# Substitutions in an antibody Fv modelled against an Lrp/AsnC family regulator

The target is an Lrp/AsnC family transcriptional regulator from the TACK group.

Target sequence: METGYILFSLKPGQKKDFILRIRKVKHVKEARLVLGNWDAIAKVEAEDVKELEKVFFNNIDKIPGLASSRLYIKACPRTRK

Starting Fv, numbered sequentially along each chain: VH: QVQLQESGPGLVAPSQSLSITCTVSGFSLTDYNVNWVRQPPGKGLEWLGMIKFSGKTFYNSALKSRLSISKDNSKSQVFLKMNSLHTDDTARYYCARLFFQFPAYWGQGTTVTVSS VL: DIVLTQSPASLSASVGETVTITCRASGNIDSYLAWYQQKQGKSPQLLVYYAEFLLDGVPSRFSGSGSGTQYSLKINSLQPDDFGSYYCQHSDDTSTFGGGTKLEIK

Computed backbone of the complex, before any changes:
């Protein structure tokens, strides 16, 4: 299970509607508005990194209200076994 | 411009195998998932299966033992194979590219008739 | 496996009327539901995704709603172009369609 975070910059007047839209999307686990340089953050999960990238590239930028976005993949600490 | 086109045999005898090719353009099969859906004459839509951009496949559980979906990314082709045909397999067969998890860009379909 | 029960199976209506088609799932599908229109002799066309979002270019007289196991497609002020068959679909890794609703001119 791979985890990522997407930061969103949103068009004016679209923040509430965008959060409702993005929360319905498969692979999106949490989404919320934030204060600062970015308008929103979402946590995303999939079985592998390529699935997260395809969700990011192929579909999420089609959600109305989005101005720009950036995907960060959670670093996976190595475990001692 | 996204396009999908199905090509199949038209008429097939019972107990034989069906092979249908979906040729795509305007997108890469390394980036998008493709569904197969069929529709018997005068009846509803039936989902057959999916091939993901990764090559992973999922099938309708009722048909899984008879279905195989594969692709050739370099030829922009997706393949459906169905064994042990019955007359009930007479249908129009579609391939479709997804928007999210929902088929959104459909081919025109190809009719397959299973008759002796 | 999820089963979708679509009702009514057929419906007659006049231009200008408002109609509602329902889709009931055998278990919670988390709004992983789409609606399709199919005109006779044509491929299906996606109208609504995630239960309530209209695909770009779909007229606003169409609306989807619902959650959990109960979903609806509403068509306000029917136009001649709206007559045909309608299908709901649940999709995750695997998928299933409802049985369809044929909408005919009265």
């Amino acid at each position: 299970m791979e985890t990522g975070y997407i930061l969103f910059s949103l068009k004016p007047g679209q923040k509430k509607d965008f959060i409702l839209r993005i929360r319905k999307v498969k692979h999106v686990k949490e989404a919320r508005l934030v204060l600062g340089n970015w308008d929103a953050i979402a946590k995303v999960e999939a079985e592998d990194v390529k699935e997260l990238e395809k969700v990011f590239f192929n579909n999420i930028d089609k959600i109305p209200g989005l101005a720009s976005s950036r995907l960060y993949i959670k670093a996976c600490p190595r475990t001692r076994k | 411009q996204v396009q999908l086109q199905e090509s199949g045999p038209g008429l097939v005898a019972p107990s034989q195998s069906l092979s249908i090719t979906c040729t795509v353009s305007g997108f890469s099969l390394t980036d998008y998932n493709v569904n197969w859906v069929r529709q018997p004459p005068g009846k509803g839509l039936e989902w057959l299966g999916m091939i993901k951009f990764s090559g992973k496949t999922f099938y309708n559980s009722a048909l899984k033992s008879r279905l195989s979906i594969s692709k050739d990314n370099s030829k922009s082709q997706v393949f459906l194979k169905m064994n042990s045909l019955h007359t009930d397999d007479t249908a129009r067969y579609y391939c479709a590219r997804l928007f999210f998890q929902f088929p959104a860009y459909w081919g025109q379909g190809t009719t397959v008739t299973v008759s002796s | 496996d999820i089963v979708l029960t679509q009702s009514p199976a057929s419906l007659s209506a006049s231009v200008g009327e408002t109609v509602t088609i329902t889709c009931r799932a055998s278990g919670n599908i988390d709004s992983y539901l789409a609606w399709y229109q199919q005109k006779q002799g044509k491929s299906p066309q996606l109208l609504v995704y995630y239960a309530e979002f209209l695909l770009d270019g779909v007229p606003s007289r169409f609306s989807g709603s619902g959650s959990g196991t109960q979903y609806s497609l509403k068509i306000n002020s029917l136009q001649p172009d709206d007559f045909g068959s309608y299908y709901c679909q649940h999709s995750d890794d695997t998928s299933t369609f409802g049985g369809g609703t044929k909408l005919e001119i009265k």

Nothing here was measured; all structures and binding effects are computed predictions.

## The CDR1 loops and neighboring contacts

Glutamate in place of light-chain Ser31 is predicted to be a large setback. The serine hydrogen-bonds to target Lys24, and an acid might seem a natural partner for that lysine. The variant has no reliable docked structure, however, so contacts cannot explain the loss. The starting design remains the parent.

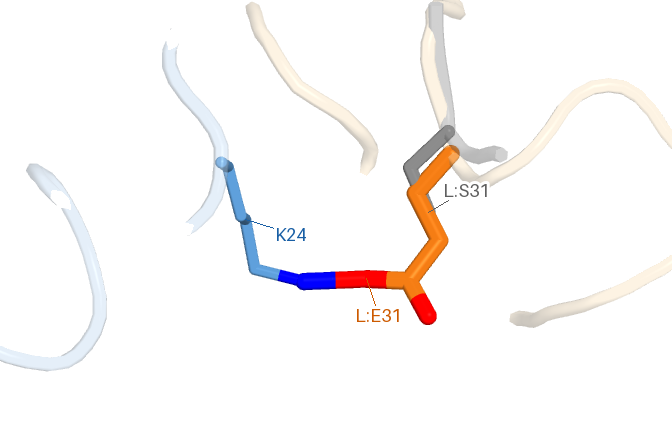
Glutamate in place of light-chain Ser31 near target Lys24, with the old side chain gray, the new one orange and target residues blue. Throughout, dashed lines are the polar contacts of just the one model drawn; the text counts only contacts that most of the models share.

With phenylalanine in place of heavy-chain Tyr32 and lysine in place of heavy-chain Phe100, predicted affinity falls sharply. In the parent, Tyr32 rests against target Asn58, and Phe100 against target Val25, Asn59 and Ile63. No dependable complex forms. A charge on that largely nonpolar patch is a plausible cause, though the two substitutions are not separated.

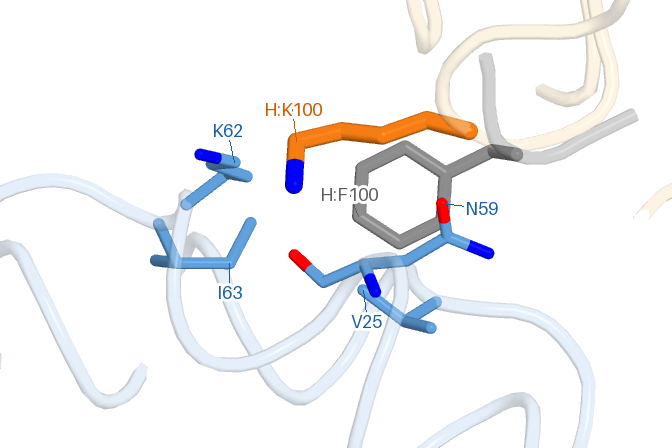
Lysine in place of heavy-chain Phe100, overlaid on the parent's pose, with target Val25, Asn59, Lys62 and Ile63.

The variant with threonine in place of heavy-chain Tyr32 and lysine in place of heavy-chain Phe99 is predicted to bind far worse. It removes the ring lying on target Asn58 and another that only grazes target Asn59. Its placement is uncertain, and either change could be responsible.

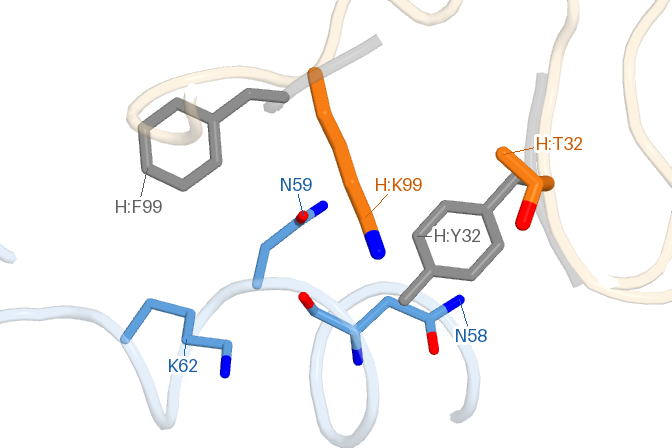
Lysine and threonine in place of heavy-chain Phe99 and Tyr32, overlaid on the parent's pose, with target Asn58, Asn59 and Lys62.

The expected effect of glutamate in place of heavy-chain Tyr32 and tyrosine in place of heavy-chain Phe53 is stronger binding. Glu32 hydrogen-bonds to target Asn58, where the ring had only packed. Tyr53 keeps the packing on target Lys50 and Glu51 but trades Lys54 for Asp48, to which it also hydrogen-bonds.

The pose shifts as well. Heavy-chain Thr30 gains a backbone hydrogen bond to target Lys50, heavy-chain Asp31 now pairs with that lysine, and heavy-chain Lys52 gains a salt bridge to target Glu47. The added polar contacts probably help, although neither substitution can be credited alone. This variant becomes the parent.

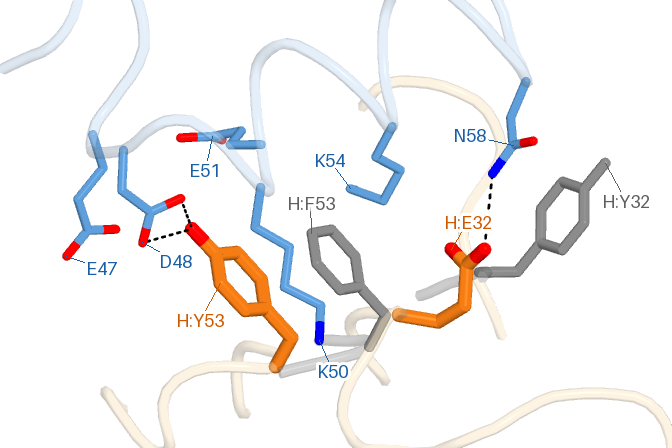
Tyrosine and glutamate in place of heavy-chain Phe53 and Tyr32, with target Glu47, Asp48, Lys50, Glu51, Lys54 and Asn58.

Serine in place of heavy-chain Asn33, with tyrosine in place of heavy-chain Phe99, is dropped, as modelled binding is much worse. Asn33 has only marginal contact with target Lys54, while Phe99 now lies against target Asn59 and Lys62. The added hydroxyl may fit poorly there, but the variant yields no trustworthy structure to check.

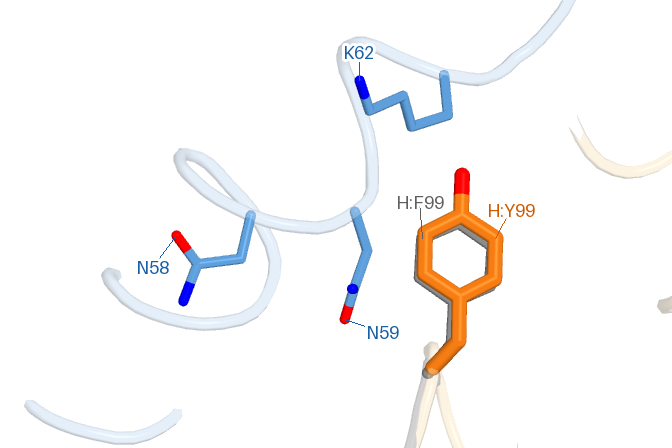
Tyrosine in place of heavy-chain Phe99, overlaid on the parent's pose, with target Asn58, Asn59 and Lys62.

Isoleucine in place of heavy-chain Asp31 amounts to a large predicted improvement. The salt bridge to target Lys50 gives way to packing on target Lys54, which heavy-chain Glu32 now also contacts. Lysine has a long hydrocarbon stem, and covering it may be worth more than an ion pair competing with water. Ile31 is carried forward.

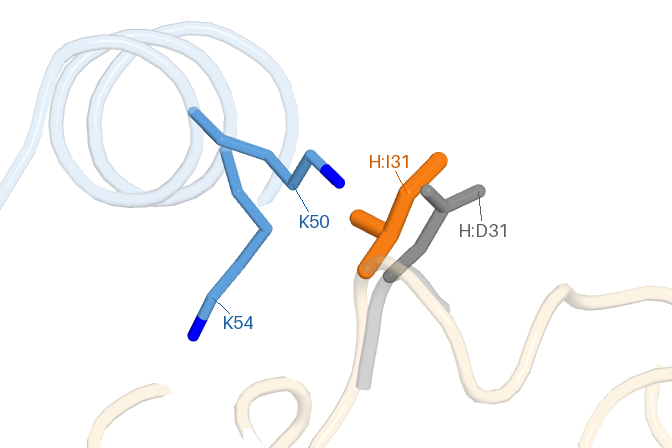
Isoleucine in place of heavy-chain Asp31, with target Lys50 and Lys54.

## Aromatic contacts and the charged rim

When lysine is put in place of light-chain Tyr50, computed affinity falls steeply. The tyrosine packs against target Lys24 and Val25 and hydrogen-bonds to the backbone of target Lys26. The variant cannot be placed reliably, plausibly because it loses the ring and brings a positive charge between two target lysines.

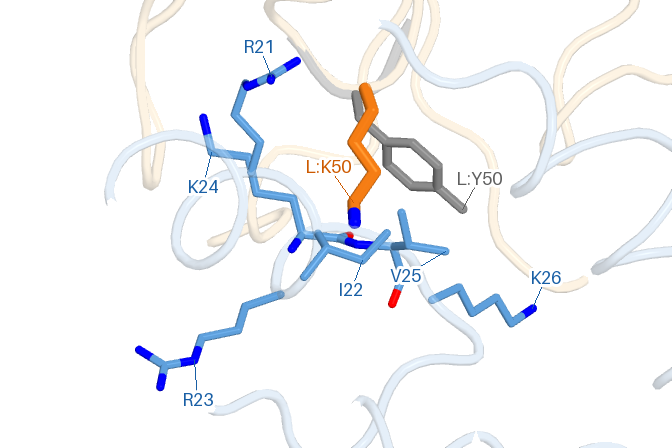
Lysine in place of light-chain Tyr50, overlaid on the parent's pose, with target Arg21 through Lys26.

A variant with tryptophan and leucine in place of heavy-chain Tyr53 and Phe99, and aspartate and leucine in place of light-chain Ser31 and Phe53, is predicted to bind far worse. It removes the hydroxyl presumed to bond with target Asp48, and alters side chains resting on target Asn59 and Lys62, on Lys24, and on Arg21 and Ile63. With four changes and no credible complex, the cause is unresolved.

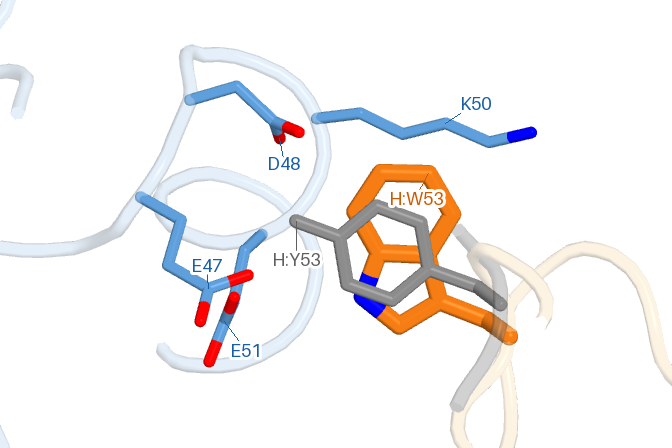
Tryptophan in place of heavy-chain Tyr53, with target Glu47, Asp48, Lys50 and Glu51.

The likely effect of asparagine in place of heavy-chain Phe100 and tyrosine in place of light-chain Phe53 is much weaker modelled binding. In the parent, Phe100 contacts target Val25, Asn59, Ile60 and Ile63 and makes a backbone hydrogen bond to Asn59, while light-chain Phe53 meets target Arg21 and Ile63. The variant's docking is uncertain. A small amide would probably cover the nonpolar patch poorly, though the tyrosine may also contribute.

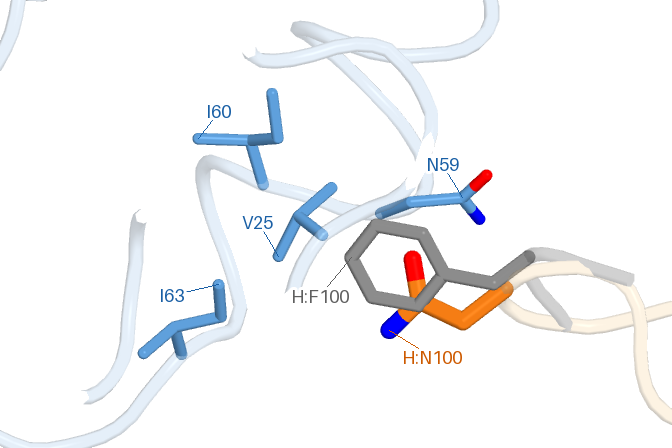
Asparagine in place of heavy-chain Phe100, overlaid on the parent's pose, with target Val25, Asn59, Ile60 and Ile63.

Aspartate in place of heavy-chain Asn33, together with lysine, glutamate and leucine in place of light-chain Asp30, Ser31 and Phe53, is kept, as it is predicted to bind better. Asp33 forms a salt bridge with target Lys54, where asparagine had no stable contact. Glu31 turns simple packing on target Lys24 into a salt bridge. Lys30 makes no lasting contact, and its predecessor only brushed Lys24. Leu53 retains target Arg21 but loses Ile63, and heavy-chain Lys52 loses its bridge to target Glu47.

The new ion pairs may account for the gain, but no substitution is isolated. Glu31 did badly alone in the starting design, so its effect appears to depend on context. Removing the neighboring negative charge of Asp30 could matter. All four substitutions enter the parent.

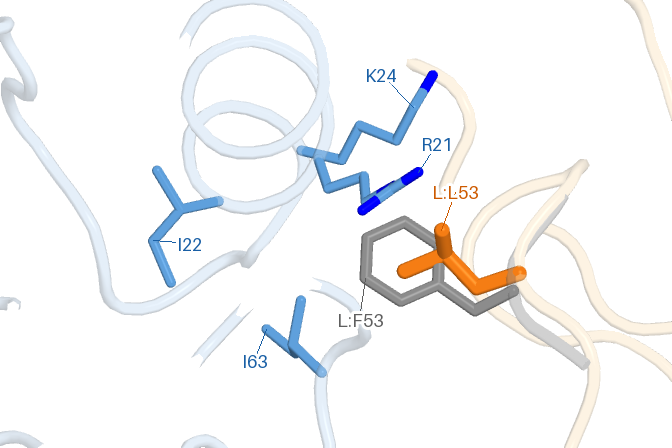
Leucine in place of light-chain Phe53, with target Arg21, Ile22, Lys24 and Ile63.

## Heavy-chain CDR3 and the CDR2 loops

Tyrosine in place of heavy-chain Phe100, with leucine in place of light-chain Tyr50, is a major predicted setback. Tyr100 still touches target Val25 and Asn59 but loses Ile60, Ile63 and the backbone hydrogen bond. Leu50 retains only target Val25. Heavy-chain Ile31 and Glu32 stop packing on target Lys54, although Ile31 gains a backbone hydrogen bond to it, and heavy-chain Phe99 leaves target Asn59. The interface seems to loosen broadly, and either substitution could be the trigger.

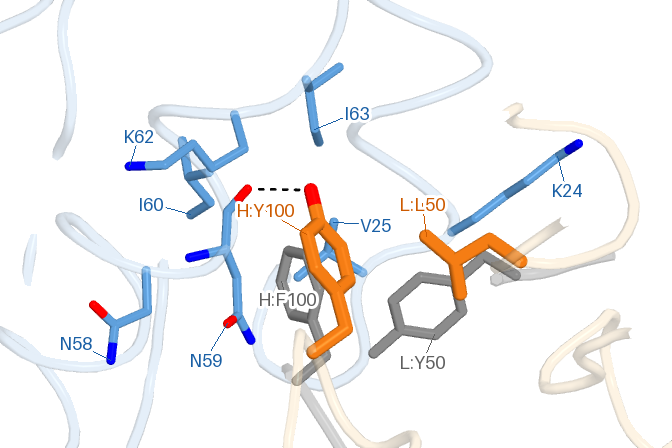
Tyrosine in place of heavy-chain Phe100 and leucine in place of light-chain Tyr50, with target Lys24, Val25, Asn58, Asn59, Ile60, Lys62 and Ile63.

With arginine in place of heavy-chain Lys52, predicted affinity holds steady. Lysine pairs with target Glu51, whereas arginine reaches both Glu51 and Glu47. The extra salt bridge brings no clear benefit, perhaps because water competes for these charges. The parent keeps lysine.

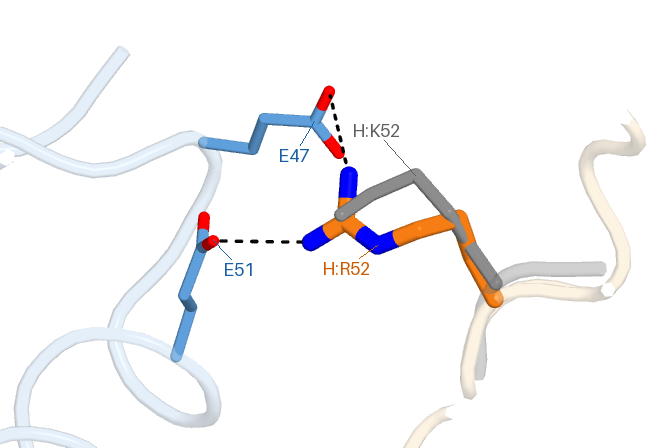
Arginine in place of heavy-chain Lys52, with target Glu47 and Glu51.

The variant with phenylalanine in place of light-chain Tyr50 is expected to bind about as well as the parent. The ring still packs on target Lys24 and Val25. The hydrogen bond to the backbone of target Lys26 disappears, and a backbone hydrogen bond with Lys24 appears. This suggests that the ring matters more than the hydroxyl. Tyrosine is retained.

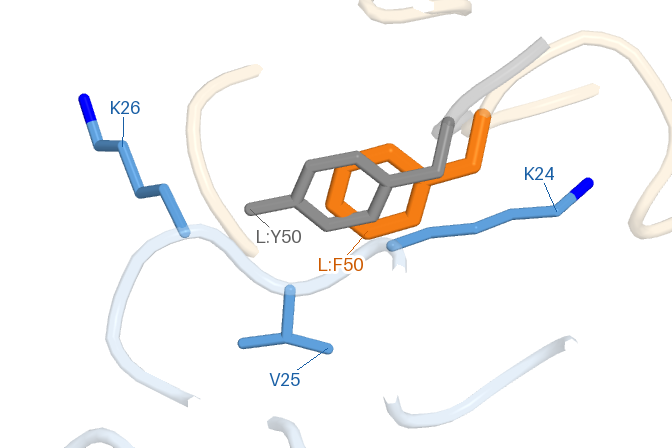
Phenylalanine in place of light-chain Tyr50, with target Lys24, Val25 and Lys26.

Glutamine, asparagine and glutamate in place of heavy-chain Ile31, Phe99 and Gln101, with threonine in place of light-chain Glu52, make predicted binding much weaker. The original heavy-chain residues pack on target Lys54, on Asn59 and Lys62, and on Lys26, respectively, while Glu52 packs and pairs with target Lys24. No convincing complex emerges. Losing two nonpolar side chains and an ion pair may be too costly, but their shares are unknown.

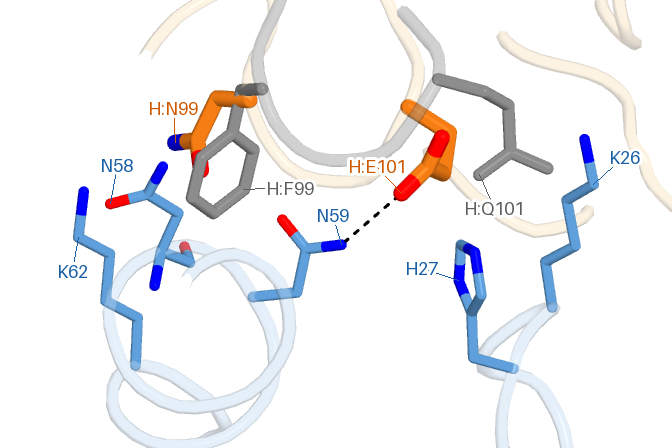
Asparagine and glutamate in place of heavy-chain Phe99 and Gln101, with target Lys26, His27, Asn58, Asn59 and Lys62.

Lysine in place of light-chain Tyr50, now made in the current parent, is dropped, with far worse predicted binding. The tyrosine has the same contacts with target Lys24, Val25 and Lys26 as before, and the variant again lacks a reliable pose. The acid now at light-chain position 31 does not rescue it.

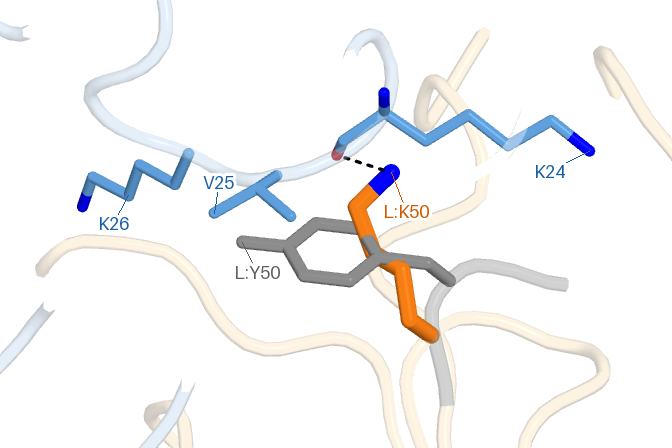
Lysine in place of light-chain Tyr50, with target Lys24, Val25 and Lys26.

## The whole interface

The best design is the last parent, which carries heavy-chain Ile31, Glu32, Asp33 and Tyr53 and light-chain Lys30, Glu31 and Leu53. Its interface is modelled with confidence, and it is predicted to bind far better than the starting Fv.

Final sequence: VH: QVQLQESGPGLVAPSQSLSITCTVSGFSLTIEDVNWVRQPPGKGLEWLGMIKYSGKTFYNSALKSRLSISKDNSKSQVFLKMNSLHTDDTARYYCARLFFQFPAYWGQGTTVTVSS VL: DIVLTQSPASLSASVGETVTITCRASGNIKEYLAWYQQKQGKSPQLLVYYAELLLDGVPSRFSGSGSGTQYSLKINSLQPDDFGSYYCQHSDDTSTFGGGTKLEIK

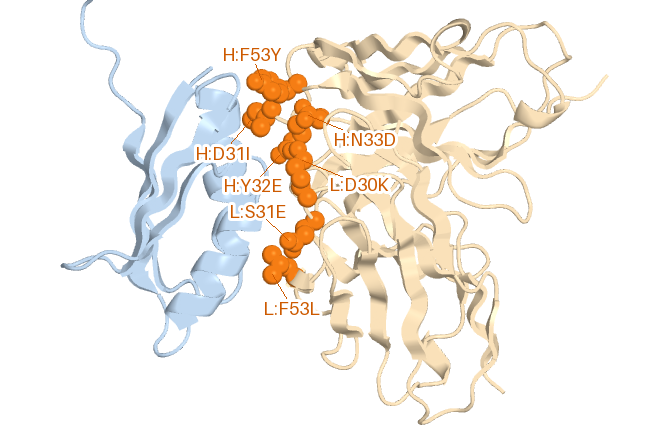
The final complex, with the target pale blue, the binder pale orange and side chains that differ from the start as orange spheres.

The predictions favor an aromatic center flanked by complementary charges. Heavy-chain Phe100 covers target Val25, Asn59, Ile60 and Ile63, and heavy-chain Phe99 lies on target Asn59 and Lys62. Every variant replacing either fares much worse, although always alongside other changes. Light-chain position 50 favors tyrosine or phenylalanine against target Lys24 and Val25.

Around target Lys54, the clearest single gain comes from nonpolar isoleucine at heavy-chain position 31. The favored heavy chain also offers Asp33 to that lysine, Glu32 to target Asn58, Tyr53 to target Asp48, and lysine or arginine at position 52 to target Glu51. On the light chain, Glu31 and Glu52 pair with target Lys24, and Asp92 and Asp93 with target Lys26.

The predictions argue against lysine at light-chain position 50 and against polar or charged replacements for the two heavy-chain CDR3 phenylalanines. They also caution against adding a salt bridge for its own sake, since its modelled value depends on the surrounding residues.